User: How can a small protein cover exposed hydrophobic side chains, satisfy a bare strand edge and accommodate scattered acidic groups all at once? That is the problem at this site on a Planomonospora RelE/ParE family toxin, from a type II toxin-antitoxin system.

Target: MARYTVFLDHEAALAASAMPDRVLKEIVSVLGTLAEDPYPGSDMLDPEGPQTERLVVGESVVMTLVINESAHEINVLGVIWTG

Starting minibinder: MTYDETIRALLDRLPGSDIEIKISSDPAFAPERRRIFRVLLRRAASTLDGRLRRALMLQARWFARRFARRR

Expert: The binder lays its first helix against the target's helices, pairs a short strand with that edge, and covers the sheet with its second and third helices. All structures and binding effects here are computed predictions, not measurements. Each design mutates the reference, the best binder so far.

User: What does L14I/S17R do? In the binder's first loop, L14 rests on target V28, which S17 only grazes.

Expert: Predicted binding is about the same, so the reference stays. I14 reaches target L24 as well as V28, while R17 remains peripheral.

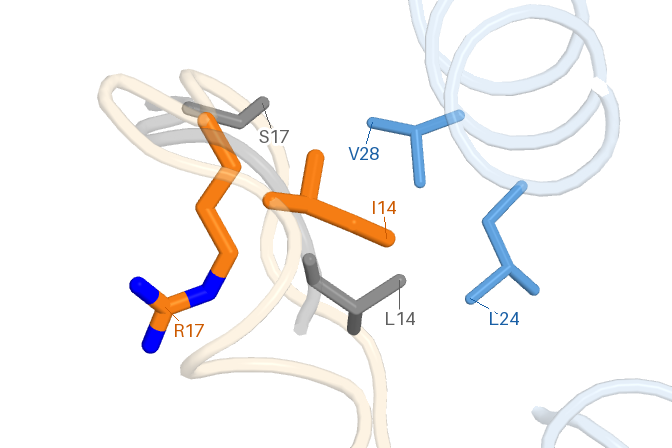
L14I/S17R beside target L24 and V28, with old side chains gray, new ones orange and target residues blue. Each close-up shows one of several predicted models, with close polar atoms joined by dashes; a bond that most other predictions lack is treated as absent in the text.

User: And F29K/L56I/L58P? These helical residues touch target N75 and L77, L55, and I80, respectively.

Expert: The design is predicted to bind similarly and is not kept. K29 and P58 make little contact, but I56 reaches target I80 and binder E32 meets target L77, perhaps compensating.

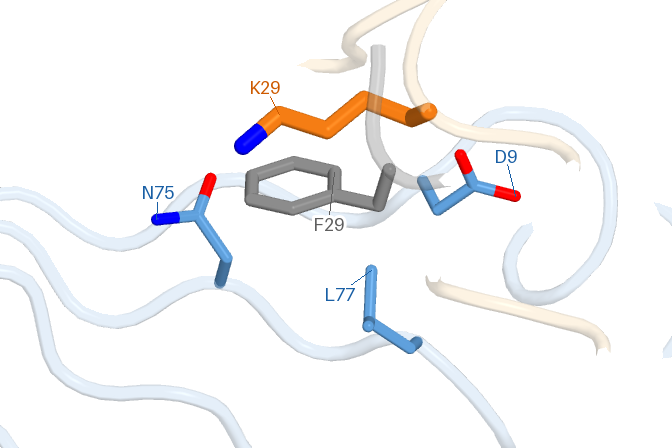
F29K with target D9, N75 and L77.

User: What about I19V/K22H? Loop residue I19 touches target L31, G32 and A35; strand residue K22 pairs with target V6 and L8 and lies against F7.

Expert: Predicted binding hardly moves, and the reference stands. V19 retains only target G32. H22 preserves the pairing, as expected for hydrogen bonds made by the backbone.

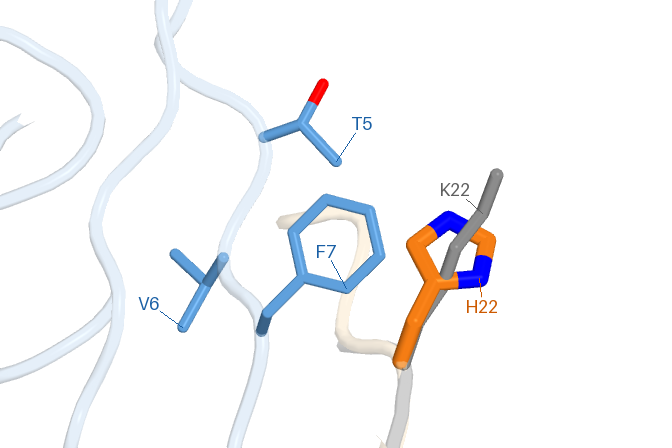
K22H with target T5, V6 and F7.

User: How does I36L/A55L/F63M fare? From the binder's helices, I36 contacts target L45 and T64, A55 target V62, and F63 target T64, L77 and G78.

Expert: It is predicted to bind worse and is dropped. No reliable pose emerges, so contacts cannot explain why. All three stay hydrophobic, which hints that shape matters somewhere among them.

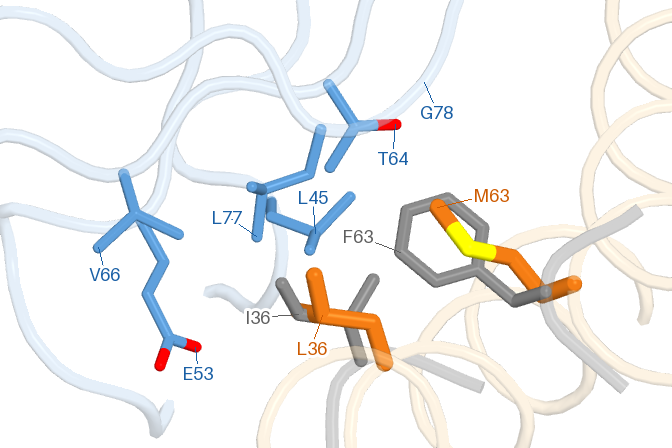
I36L/F63M with target L45, E53, T64, V66, L77 and G78.

User: And R35I/L58N? R35 in the second helix forms a salt bridge with target E53, and L58 in the third leans on target I80.

Expert: This pair is predicted to bind worse and is discarded. Its placement is too uncertain to read contacts. Since proline at 58 is tolerated in an earlier design, the lost bridge is a plausible but unproven cause.

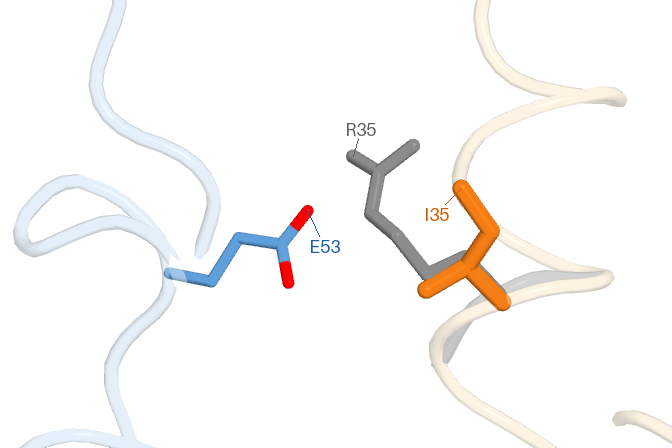
R35I with target E53.

User: What happens with T6R/D26E/R66E? First-helix T6 touches target L14, loop D26 skims target D9, and third-helix R66 forms salt bridges with target D9 and E11.

Expert: The design is predicted to bind better and becomes the reference. R6 still touches target L14, E26 has no stable partner, and E66 sits near the like-charged target D9. Binder I36 and Q59 gain packing on target E53 and V62, respectively, but the contacts do not really explain an improvement that sacrifices salt bridges.

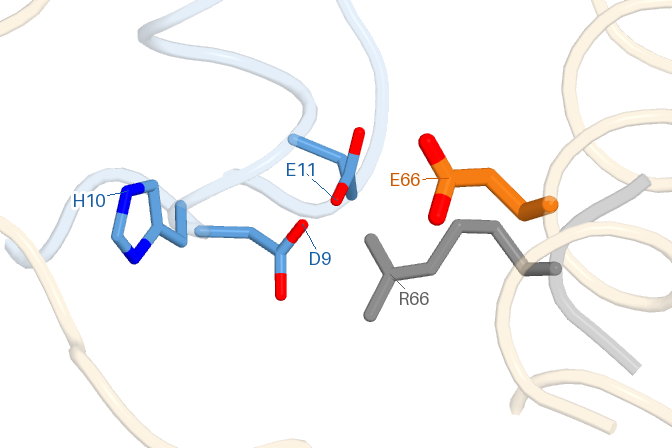
R66E with target D9, H10 and E11.

User: And L48G/W62I? Loop residue L48 has no lasting target contact, while third-helix W62 spreads over target E11, A12, G78 and I80.

Expert: This is predicted to bind better, and both mutations carry forward. G48 stays off the target, I62 just brushes target I80, and binder A55 now packs there. Less bulk or a more flexible loop may let the helix settle differently.

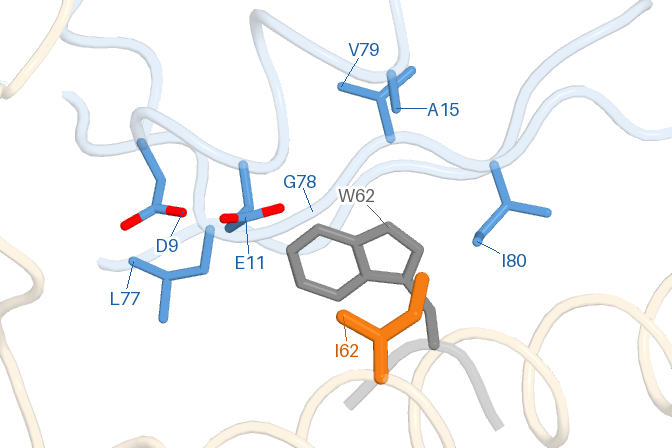
W62I with target D9, E11, A15, L77, G78, V79 and I80.

User: What about L14F/R42K? Binder L14 sits on target V28, and second-helix R42 pairs with target D46.

Expert: Predicted binding is essentially unchanged, so neither is adopted. F14 adds contact with target K25, and K42 keeps the salt bridge, suggesting either positive side chain serves.

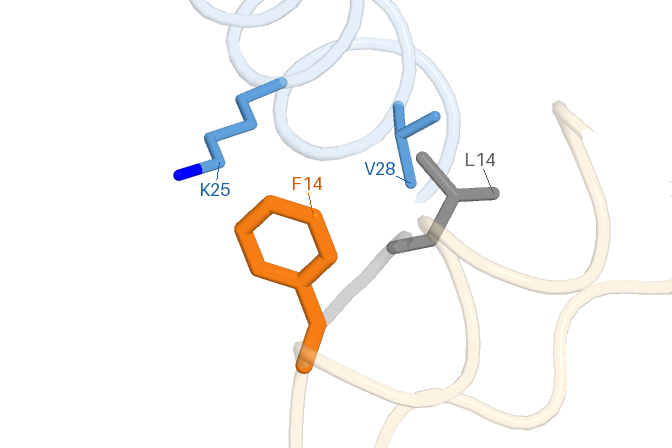
L14F with target K25 and V28, the old binder overlaid on the new pose.

User: And S25R/L40A/Q59L? Loop S25 has no stable partner, second-helix L40 now only grazes target L45, and third-helix Q59 lies against target G78 and I80.

Expert: The reference stays, because this design is predicted to bind worse. R25 skims target H10, A40 is out of contact, and L59 touches target T64 and I80. Binder I36 and A55 lose some packing, which may contribute.

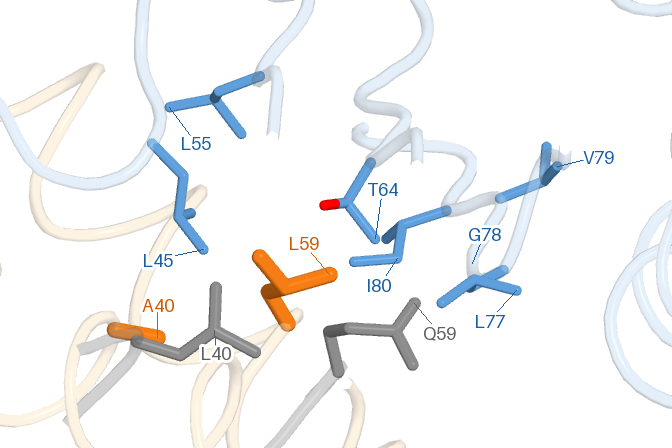
Q59L/L40A with target L45, L55, T64, L77, G78, V79 and I80.

User: What of R13Q/R33E/R51I, one in each helix? R13 bonds to the backbone of target S17 and M19 and pairs with D21. R33 pairs with target D9 and touches L77. R51 bonds to target T82 and the E59 backbone.

Expert: It is predicted to bind far worse and is set aside. Q13 merely brushes target K25, E33 loses contact, and I51 only rests against target T82. Losing so much polar pairing probably explains it, though no single arginine can be blamed.

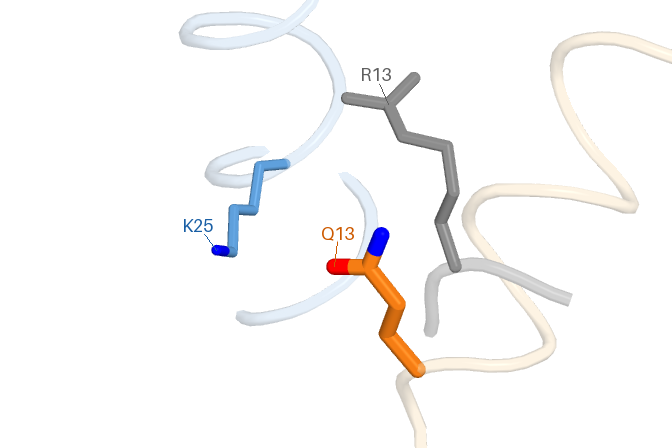
R13Q with target K25, the old binder overlaid on the new pose.

User: And T47S/L56A? Loop T47 makes no regular target contact, and L56 nestles against target L55.

Expert: This design is predicted to bind far worse and is not retained. Neither new residue engages the target, and binder R33 and F63 lose target L77. With isoleucine tolerated earlier, bulk at 56 may support the helices' arrangement, although T47S could also matter.

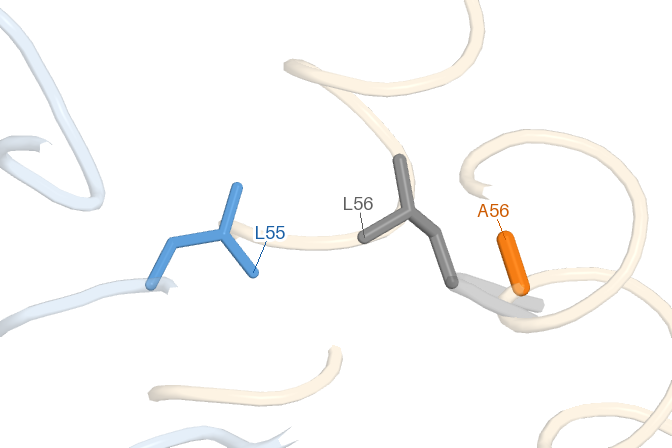
L56A with target L55.

User: What about S25R/Q59L, leaving binder L40 alone? Again S25 is free, and Q59 touches target G78 and I80.

Expert: It is predicted to bind worse even without L40A, so the reference holds. R25 finds no stable partner, while L59 contacts target V62, T64, G78, V79 and I80. Glutamine's amide may suit the exposed backbone here better than leucine does, but S25R is not ruled out.

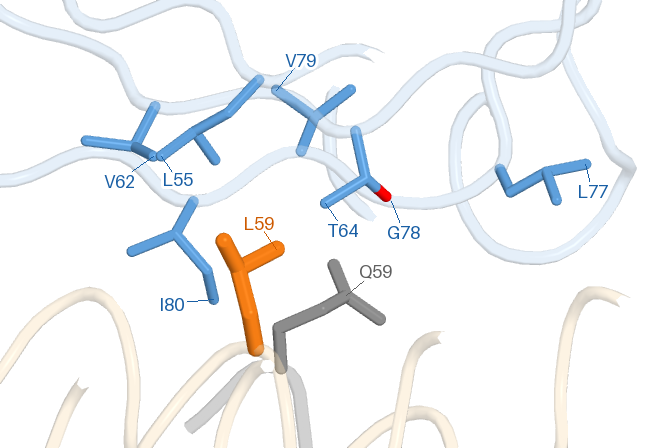
Q59L with target L55, V62, T64, L77, G78, V79 and I80.

User: And P15G/E20P? Loop P15 touches target K25 and V28; strand E20 touches target T5 and pairs with the V6 backbone.

Expert: The prediction is about level, and neither is kept. G15 loses contact, but P20 retains backbone pairing, presumably through its carbonyl, since proline has no amide hydrogen.

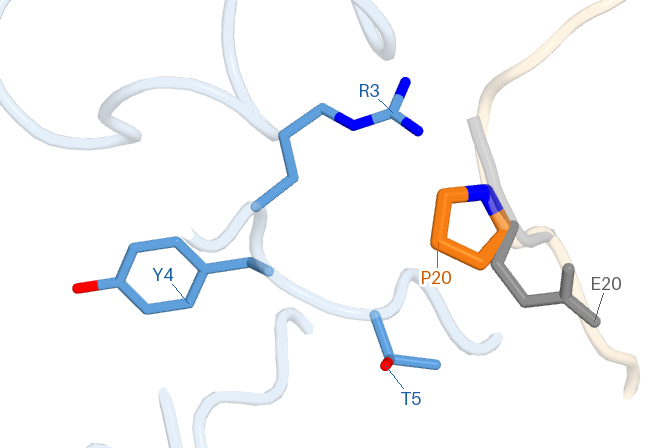
E20P with target R3, Y4 and T5.

User: How about P15Y/K22F? P15 has those same contacts, and K22 lies on target T5 and F7 while pairing with V6 and L8.

Expert: Binding is predicted to be comparable, leaving the reference in place. Y15 does not engage, and F22 reproduces lysine's contacts. Neither position seems particular about its side chain.

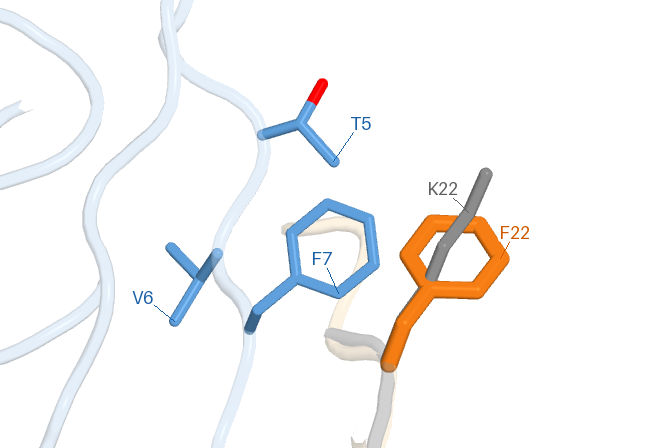
K22F with target T5, V6 and F7.

User: And S17L/P27N/R33K? Loop residues S17 and P27 lightly touch target V28 and D9, respectively; R33 pairs with target D9 and contacts L77.

Expert: The design is predicted to bind better and takes over as the reference. L17 packs against target V28, N27 is free, and K33 keeps the salt bridge. Binder F29 also gains target F7. Leucine may cover the hydrophobic patch better than serine or the earlier arginine, but its effect is not isolated.

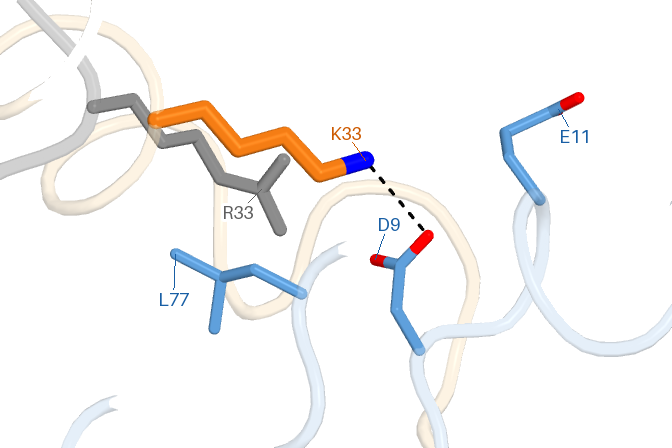
R33K with target D9, E11 and L77.

User: What does S25R/F63K do? S25 now grazes target H10, and third-helix F63 rests on target L77.

Expert: It is predicted to bind far worse and is dropped. R25 skims target D9 and H10, while K63 touches target L77 and bonds to its backbone. That bond may not repay placing a charge on a hydrophobic surface. S25R, however, appears only in designs predicted to bind worse and may share responsibility.

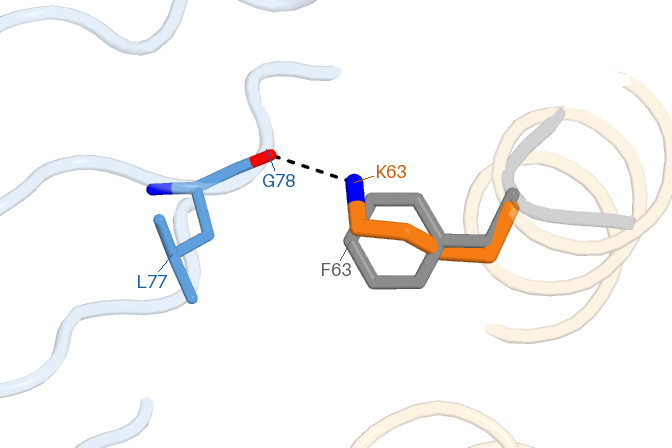
F63K with target L77 and G78.

User: And F37M/V39R in the second helix? F37 has no consistent target contact, while V39 touches target L45 and D46.

Expert: Predicted binding is much the same, so the reference remains. M37 stays off the target, and R39 adds salt bridges to target D46 and E53. Exposed ion pairs may gain little over contact with water.

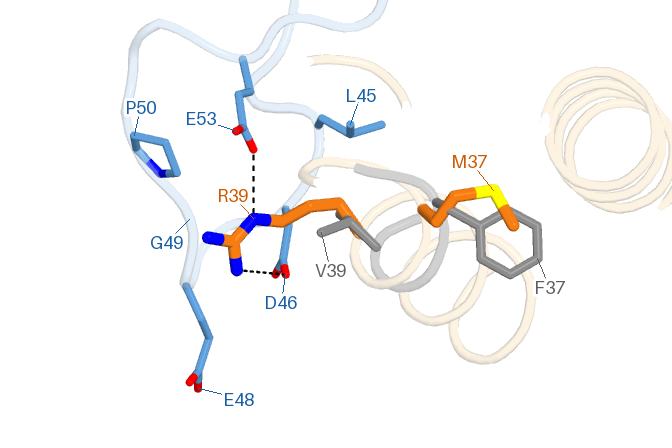
V39R/F37M with target L45, D46, E48, G49, P50 and E53.

User: Which design is best overall?

Expert: The one carrying T6R/S17L/D26E/P27N/R33K/L48G/W62I/R66E, which is predicted to bind far better than the start and has a confidently modelled interface.

Its sequence: MTYDERIRALLDRLPGLDIEIKISSENAFAPEKRRIFRVLLRRAASTGDGRLRRALMLQARIFAREFARRR

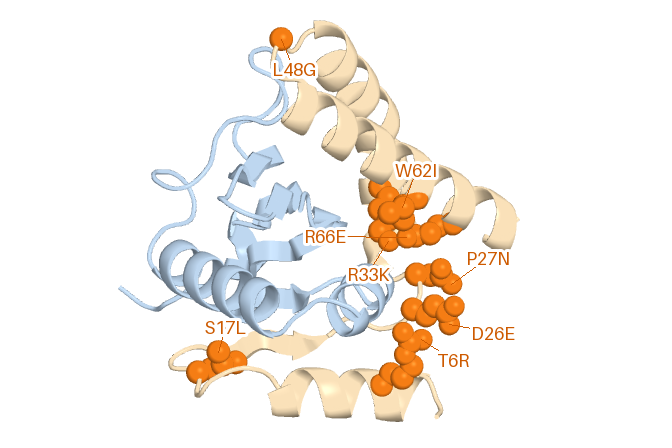
The final complex, with the target pale blue, the binder pale orange and side chains that differ from the start as orange spheres.

User: So what does this target want from a binder?

Expert: The predictions favor hydrophobic binder residues at 7, 10, 14, 17 and 19 against the target's helices, and backbone pairing from binder 20 to 24 along target V6 to H10, with latitude in the side chains at 20 and 22. Over the sheet, they favor hydrophobic binder I36 and F63 near target L77, aliphatic bulk at 56, small A55 and polar Q59. Around these, they favor binder R13 and R51 bonding to target backbone, and positive charges at 33 and 42 facing target D9 and D46.

They disfavor stripping those arginines, shrinking binder 56, charging 63 or putting leucine at 59, although each lesson is inferred from combined mutations. Extra salt bridges or larger contact patches do not by themselves ensure better predicted binding.